Client: How does a nanobody grip a surface where a few greasy side chains lie among many charged ones? That is the problem posed by this site on the DUF7296 domain-containing protein from Paracoccus sulfuroxidans.

The target sequence is: MMFYTFNQNNTGGAFDLTEALTHFVIVEAESADEANAKLIALGGYFDGCSIGRDCWCCGDRWYPAREGEGSDAPEVYDRHPRDYDAGEYSKRWMPAGKEIVVHHEGKPAEWF

The starting nanobody is: EVQLVESGGGLVQAGGSLRLSCAASGSVFSFKIMGWYRQAPGKQRVVVASIISSGSAYYSNSVKGRFTISRDNAKNTVYLQMNSLKPEDTAVYYCWLWSSDDRMYWGQGTQVTVSS

Computed backbone of the complex, before any changes:
């Protein structure tokens, strides 16, 4: 199992925020294809501009994971989510504890 | 050009079953992920289930244990077996796929109505 990070674009000037989806969404999966299917099951989607869900001016909200992009641990910009302090990078745009979600295989999700 | 044709929708009593089918045609691309979304009146389109080419399946929490997704790779067809149907499952069900050309394709939708 590896961890795959999805960094959603704020197309239309906002992030699509749900219980399962935050600015950075990390999923545990055995392959990039599995990670992509899991993101879709969580409410993500690909090719958003071409299918009319995303604005061309902002670009696609989600991009698929590619083979070889998995990591042995959850990471955002080469750092474990637990190592980010309040007010650090990306947290300025999100409520505290809602910037990163990690979806584990067989365990509850964790928010950071 | 990829086209998706859904079938199998209809009216059923609560507790009943339906099976949806969706055939993809007109493509030379491999279909990496296939699945179903649904949209209830006045609500947003939400994921139901998806399945990758290896056969691994993923479900929303609202249908887990009641619905089963499967696919026939030779026919480029995805199926949704819907058991123990509830009135809240009433929606238009849209077939979709994610293809190797990095594009997402949608069907026209099929109505499922579950009466109490």
């Amino acid at each position: 199992m590896m961890f795959y990070t999805f960094n959603q674009n704020n197309t239309g000037g906002a992030f699509d925020l749900t219980e399962a989806l935050t600015h950075f969404v990390i999923v545990e999966a055995e392959s990039a294809d599995e990670a992509n299917a899991k993101l879709i099951a969580l409410g993500g989607y690909f090719d958003g501009c071409s299918i009319g869900r995303d604005c061309w001016c902002c670009g696609d909200r989600w991009y698929p994971a590619r083979e070889g992009e998995g990591s042995d641990a959850p990471e955002v910009y080469d750092r474990h989510p637990r190592d980010y302090d309040a007010g650090e990078y990306s947290k300025r745009w999100m409520p505290a504890g809602k910037e990163i979600v990690v979806h584990h295989e067989g365990k509850p999700a964790e928010w950071f | 050009e990829v086209q998706l044709v859904e079938s199998g929708g209809g009216l059923v009593q609560a507790g009943g079953s339906l099976r949806l089918s969706c055939a993809a045609s007109g493509s030379v691309f491999s279909f990496k992920i296939m699945g179903w979304y649904r949209q209830a009146p006045g609500k947003q389109r939400v994921v139901v289930a998806s399945i990758i080419s290896s056969g691994s399946a993923y479900y929303s929490n609202s249908v887990k244990g009641r619905f089963t997704i499967s696919r026939d790779n030779a026919k480029n067809t995805v199926y949704l077996q819907m058991n123990s149907l509830k009135p809240e499952d009433t929606a238009v069900y849209y077939c979709w796929l994610w293809s190797s050309d990095d594009r997402m394709y949608w069907g026209q939708g099929t109505q499922v109505t579950v009466s109490s």

Consultant: It has to cover the nonpolar parts without stranding charges away from water. Every structure and binding outcome here comes from computation, and none from experiment. Numbering runs sequentially along each chain, without an antibody scheme.

In the starting model, the binder's K32 forms a salt bridge with the target's D33. Binder residues I33, I52 and Y58 lie along the helical stretch from E34 to K38, with Y58 hydrogen-bonding to E34. The binder's Y37, V47 and W96 gather around target I40, while W98 meets target F46 and P64, and W106 meets target I51. Each candidate is compared with the template, meaning the best design so far.

Client: What does S53R do, in the binder's CDR2?

Consultant: Predicted affinity is essentially unchanged. Neither serine nor arginine keeps a steady contact with the target, so the added charge has no partner. Elsewhere, binder M104 settles against target F46 and D47, without evident benefit. The template stays.

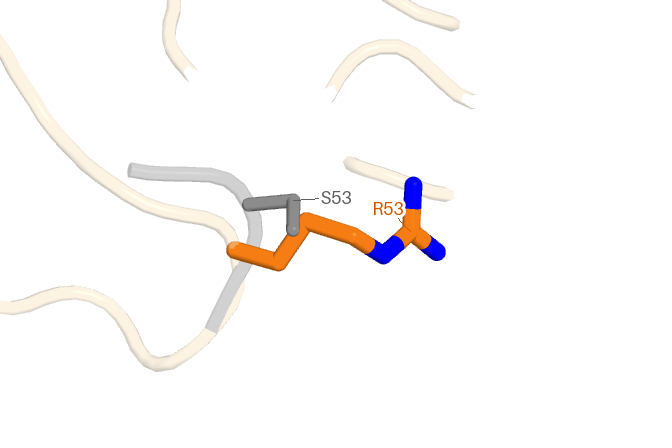
S53R, with the old side chain in gray and the new one in orange; target residues, blue in these close-ups, are too distant to appear here. Here and below, any dashes link polar atoms that lie close in one sampled model; the text follows the consensus of the predictions, so the two can differ.

Client: And W96I, in CDR3?

Consultant: The model finds it about as likely to bind as the template. Tryptophan rests against target I40, whereas the smaller isoleucine only grazes it. The full bulk of the ring seems dispensable, perhaps because other binder residues also cover I40. W96 is retained.

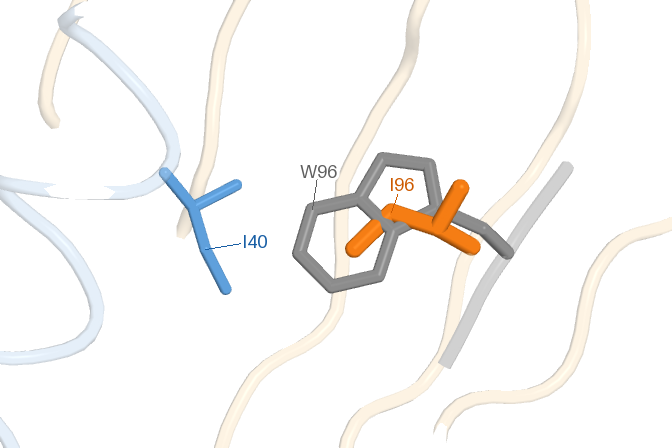
W96I beside target I40.

Client: What about I33D, in CDR1?

Consultant: That mutation is predicted to weaken binding sharply. The binder's isoleucine sits against target N36 and A37, and with aspartate the model cannot place the nanobody reliably. A likely reason is that a carboxylate loses water there and gains no positive partner, with the target's own D33 nearby. It is dropped.

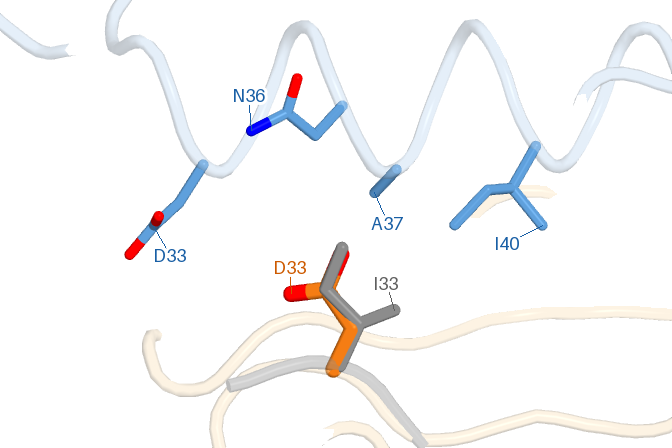
I33D laid onto the template's pose, with target D33, N36, A37 and I40.

Client: How does W98S fare, in CDR3?

Consultant: Predicted affinity holds about level. The tryptophan's contacts with target F46 and P64 disappear, and the pose shifts. Binder W96 and M104 now reach F46, and I52 reaches target D33, while I33 leaves target A37. That rearrangement may compensate for the missing ring. The template is unchanged.

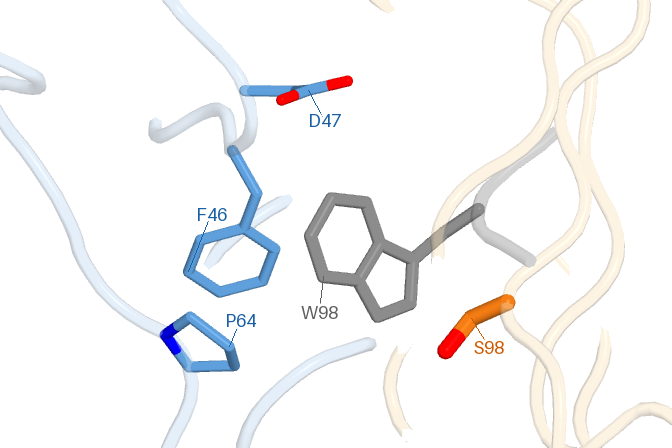
W98S with target F46, D47 and P64.

Client: What happens with Y58V, in CDR2?

Consultant: It makes no clear difference to predicted binding. The tyrosine's hydrogen bond to target E34 and its packing on E34, A37 and K38 give way to a valine contact with A41. Meanwhile, binder S56 hydrogen-bonds to E34, I52 touches target D33, and D102 pairs with target R66, which may offset the loss. Y58 stays.

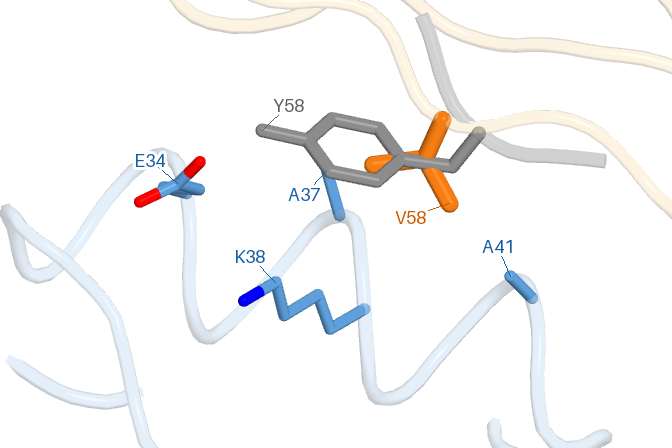
Y58V with target E34, A37, K38 and A41.

Client: And D102Q, in CDR3?

Consultant: The candidate is no more or less likely to bind, by the model. In the template, the aspartate has no lasting target contact, and glutamine merely brushes target R66. Removing the charge appears to cost little and earn little, so the mutation is not kept.

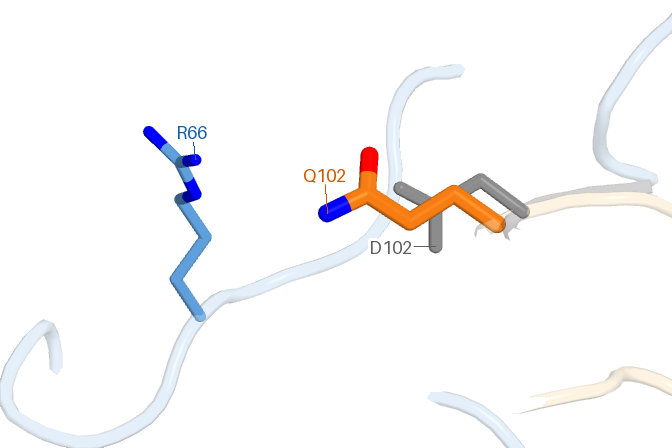
D102Q near target R66.

Client: What does I33F do?

Consultant: Predicted affinity is lower. In place of isoleucine's fit against target N36 and A37, there is no dependable pose at all. Phenylalanine is nonpolar too, so greasiness alone seems insufficient, and its ring may be too large. Together with the aspartate result, this suggests a spot suited to a compact hydrocarbon. I33 remains.

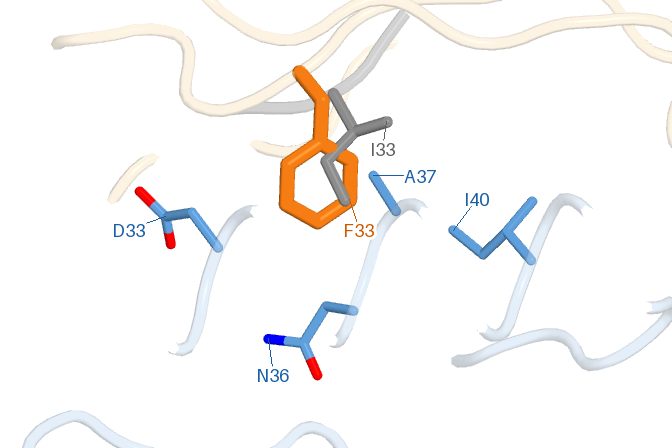
I33F with target D33, N36, A37 and I40.

Client: What about Y58S+R103S, in CDR2 and CDR3?

Consultant: The pair is predicted to weaken binding. Binder Y58 lies across target E34, A37 and K38, while R103 only skims target D47, and with serines at both positions the model settles on no convincing complex. Serine may lack the nonpolar surface that tyrosine and valine offer, but losing a positive charge near D47 could also matter. Neither mutation is kept.

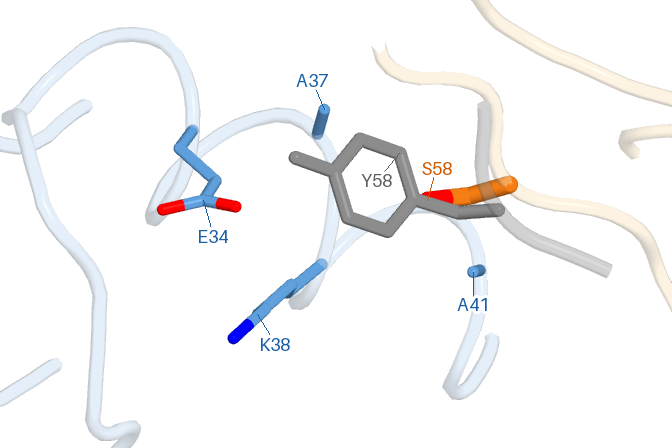
The Y58S mutation with target E34, A37, K38 and A41.

Client: How about K32R, in CDR1?

Consultant: This candidate is more likely to bind, by the model. Arginine preserves the salt bridge to target D33 and also packs against that residue, plausibly because its broad, flat guanidinium group suits a carboxylate. Binder Q44 gains a hydrogen bond to target R53, and M104 meets target F46 and D47, although those M104 contacts brought no gain with S53R. K32R enters the template.

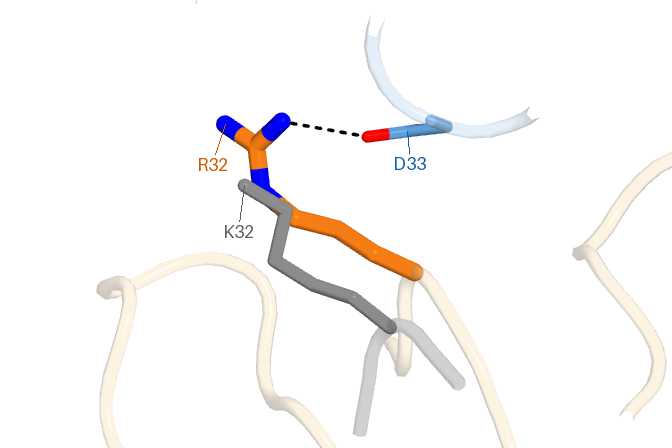
K32R facing target D33.

Client: What comes of S50V+I52R, both in CDR2?

Consultant: Predicted affinity is much lower. In the template, binder S50 lightly touches target A37, and I52 lies against target D33 and E34. The candidate has no trustworthy pose. Arginine might seem a natural match for those acids, but it may not fit where isoleucine does, or valine may crowd A37. The two effects cannot be separated, and both mutations are discarded.

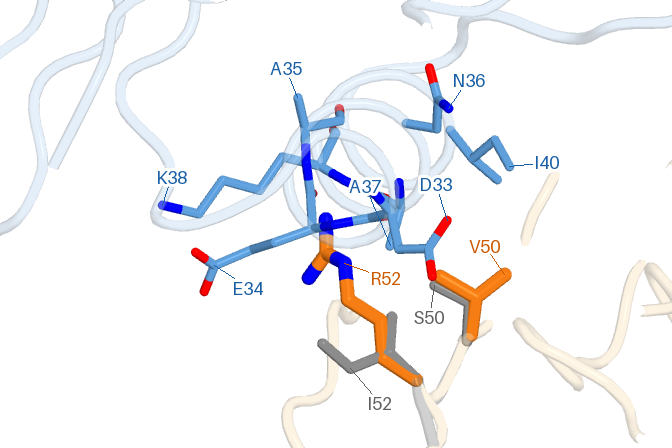
S50V+I52R laid onto the template's pose, with the target stretch from D33 to K38, and I40.

Client: And W98L+D102Y, both in CDR3?

Consultant: Together they are predicted to strengthen binding. The template's W98 touches target N36 and P64, and leucine keeps only P64. Position 102, previously unengaged, now lays a tyrosine against target P64 and R66 and hydrogen-bonds to the backbone of E67. Aromatic rings pack well on proline and arginine, so tyrosine is a plausible contributor, though leucine may help make room. Both join the template.

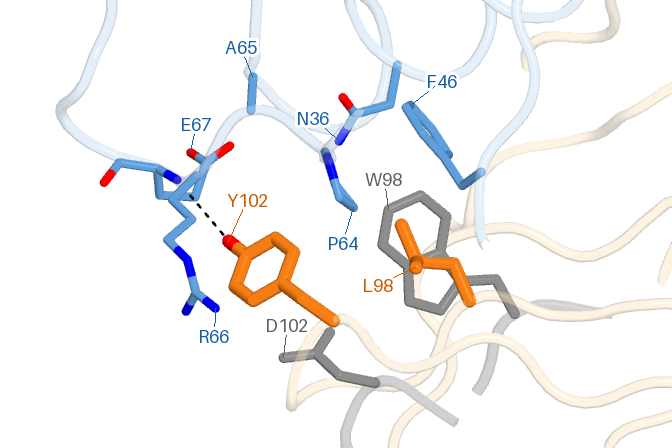
W98L+D102Y with target N36, F46 and P64 through E67.

Client: What does Y58K+L98F give?

Consultant: The model makes it far less likely to bind. The template has binder Y58 on target E34, A37 and K38, and L98 on target P64, but the candidate cannot be positioned with confidence. Lysine could be repelled by K38, or phenylalanine could crowd the newly installed Y102. Since they change together, the cause stays open. The template stands.

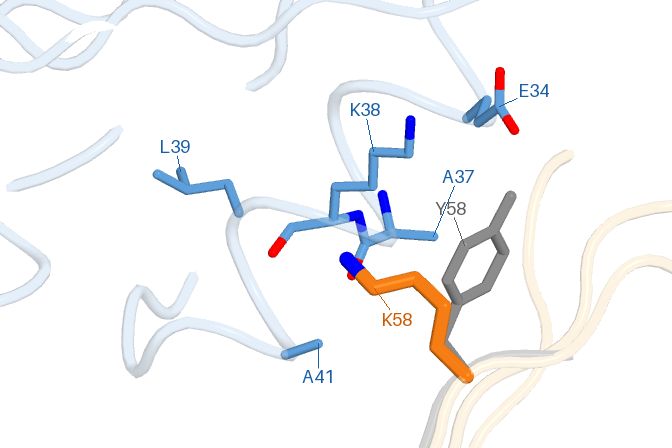
The Y58K mutation laid onto the template's pose, with target E34, A37, K38, L39 and A41.

Client: How does M104S fare, in CDR3?

Consultant: Predicted affinity is higher. Methionine touches target F46 and D47, while serine touches only D47. Elsewhere, binder R32 adds a salt bridge to target E67, Q44 packs against target R53, and R45 against target I51. Binder I33 loses target A37, and Y37 loses target I40. A small polar residue may sit more comfortably beside the aspartate and let the interface resettle, though the contacts give no single explanation. M104S is carried forward.

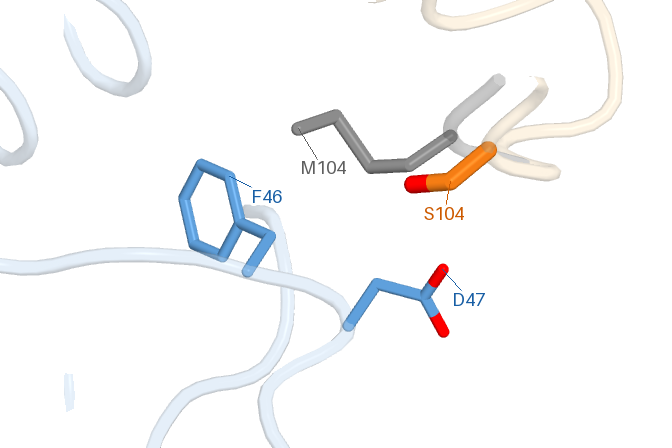
M104S with target F46 and D47.

Client: What about Y102F?

Consultant: It is predicted to weaken binding greatly. Phenylalanine still packs on target P64 and R66, but without the hydroxyl, the hydrogen bond to the E67 backbone is gone. Binder W106 also loses its hydrogen bond to target D47, and new packing by I33 on target A37 and Y58 on target E34 does not compensate. Because only the hydroxyl differs, it probably helps anchor this end of the interface. Y102 stays.

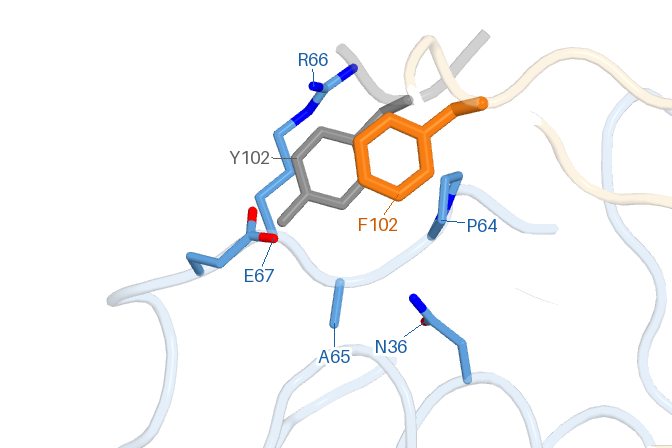
Y102F with target N36 and P64 through E67.

Client: And V28T, in CDR1?

Consultant: Predicted binding is much the same. Valine and threonine are similar in shape, and neither makes steady contact with the target, so the added hydroxyl has nothing there to engage. The template keeps valine.

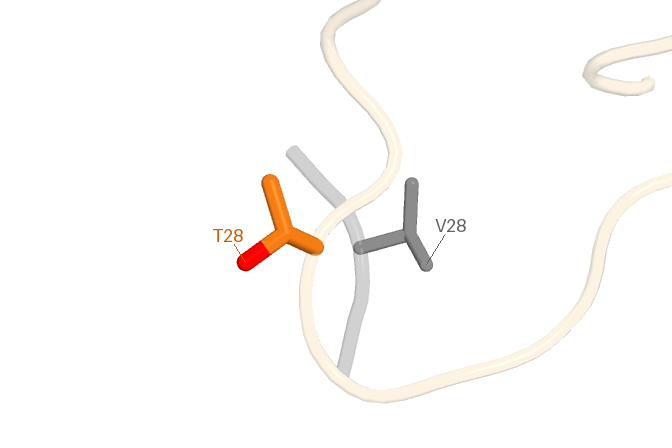
V28T, with no target residue close enough to be drawn.

Client: What does S100D do, in CDR3?

Consultant: By the model, the likelihood of binding hardly moves. Neither side chain holds on to the target. The salt bridge from binder R32 to target E67 disappears without a clear penalty, which suggests that it is a secondary contact. The mutation is not adopted.

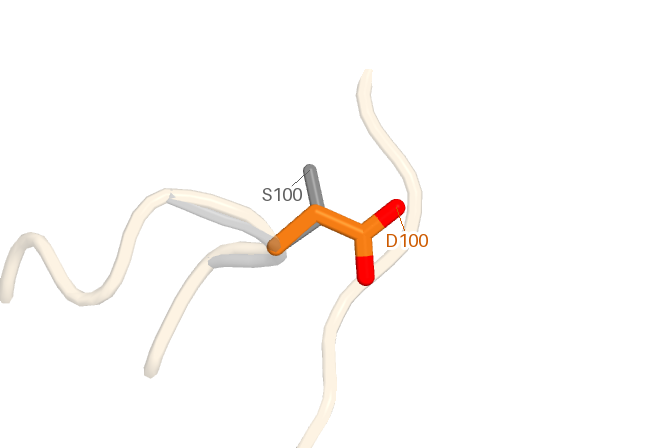
S100D, with no target residue within drawing range.

Client: And F29S, in CDR1?

Consultant: Predicted affinity stays roughly where it is. Position 29 has no steady target contact as either phenylalanine or serine. The bridge between binder R32 and target E67 again drops out with little consequence. The template keeps F29.

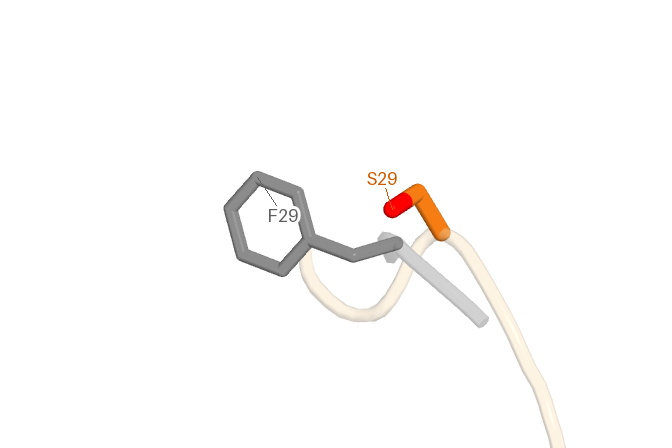
F29S, with no target residue near enough to show.

Client: Which design comes out best overall?

Consultant: The one carrying K32R+W98L+D102Y+M104S. Its predicted affinity is much higher than that of the starting nanobody, and its interface is modelled with confidence.

Its sequence is: EVQLVESGGGLVQAGGSLRLSCAASGSVFSFRIMGWYRQAPGKQRVVVASIISSGSAYYSNSVKGRFTISRDNAKNTVYLQMNSLKPEDTAVYYCWLLSSDYRSYWGQGTQVTVSS

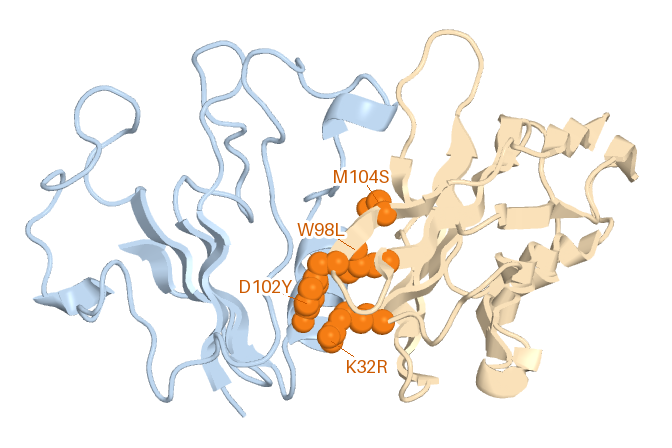
The whole final complex, with the target in pale blue, the binder in pale orange and the side chains that differ from the start as orange spheres.

Client: So what does this target want from a binder?

Consultant: The predictions favor arginine at binder position 32, paired with target D33, and a compact nonpolar residue at 33, against target N36. At 102 they favor tyrosine, with its ring on target P64 and R66 and its hydroxyl reaching the E67 backbone. At 104, small polar serine is preferred to methionine beside target D47.

Around these, the binder's I52 and Y58 cover the target helix near E34, although valine is tolerated at 58. Binder V47 and W96 cover target I40, with W96 also on F46, and W106 engages target D47 and I51. A large ring appears unnecessary at 96 or 98, and the mutations tried at 28, 29, 53 and 100 make little difference.

The predictions argue against aspartate or phenylalanine at binder position 33, and against removing the hydroxyl at 102. They also disfavor Y58S+R103S, S50V+I52R and Y58K+L98F, though only as pairs. Even on this acid-rich surface, the model favors a positive charge that fits a particular partner over one that is simply added nearby.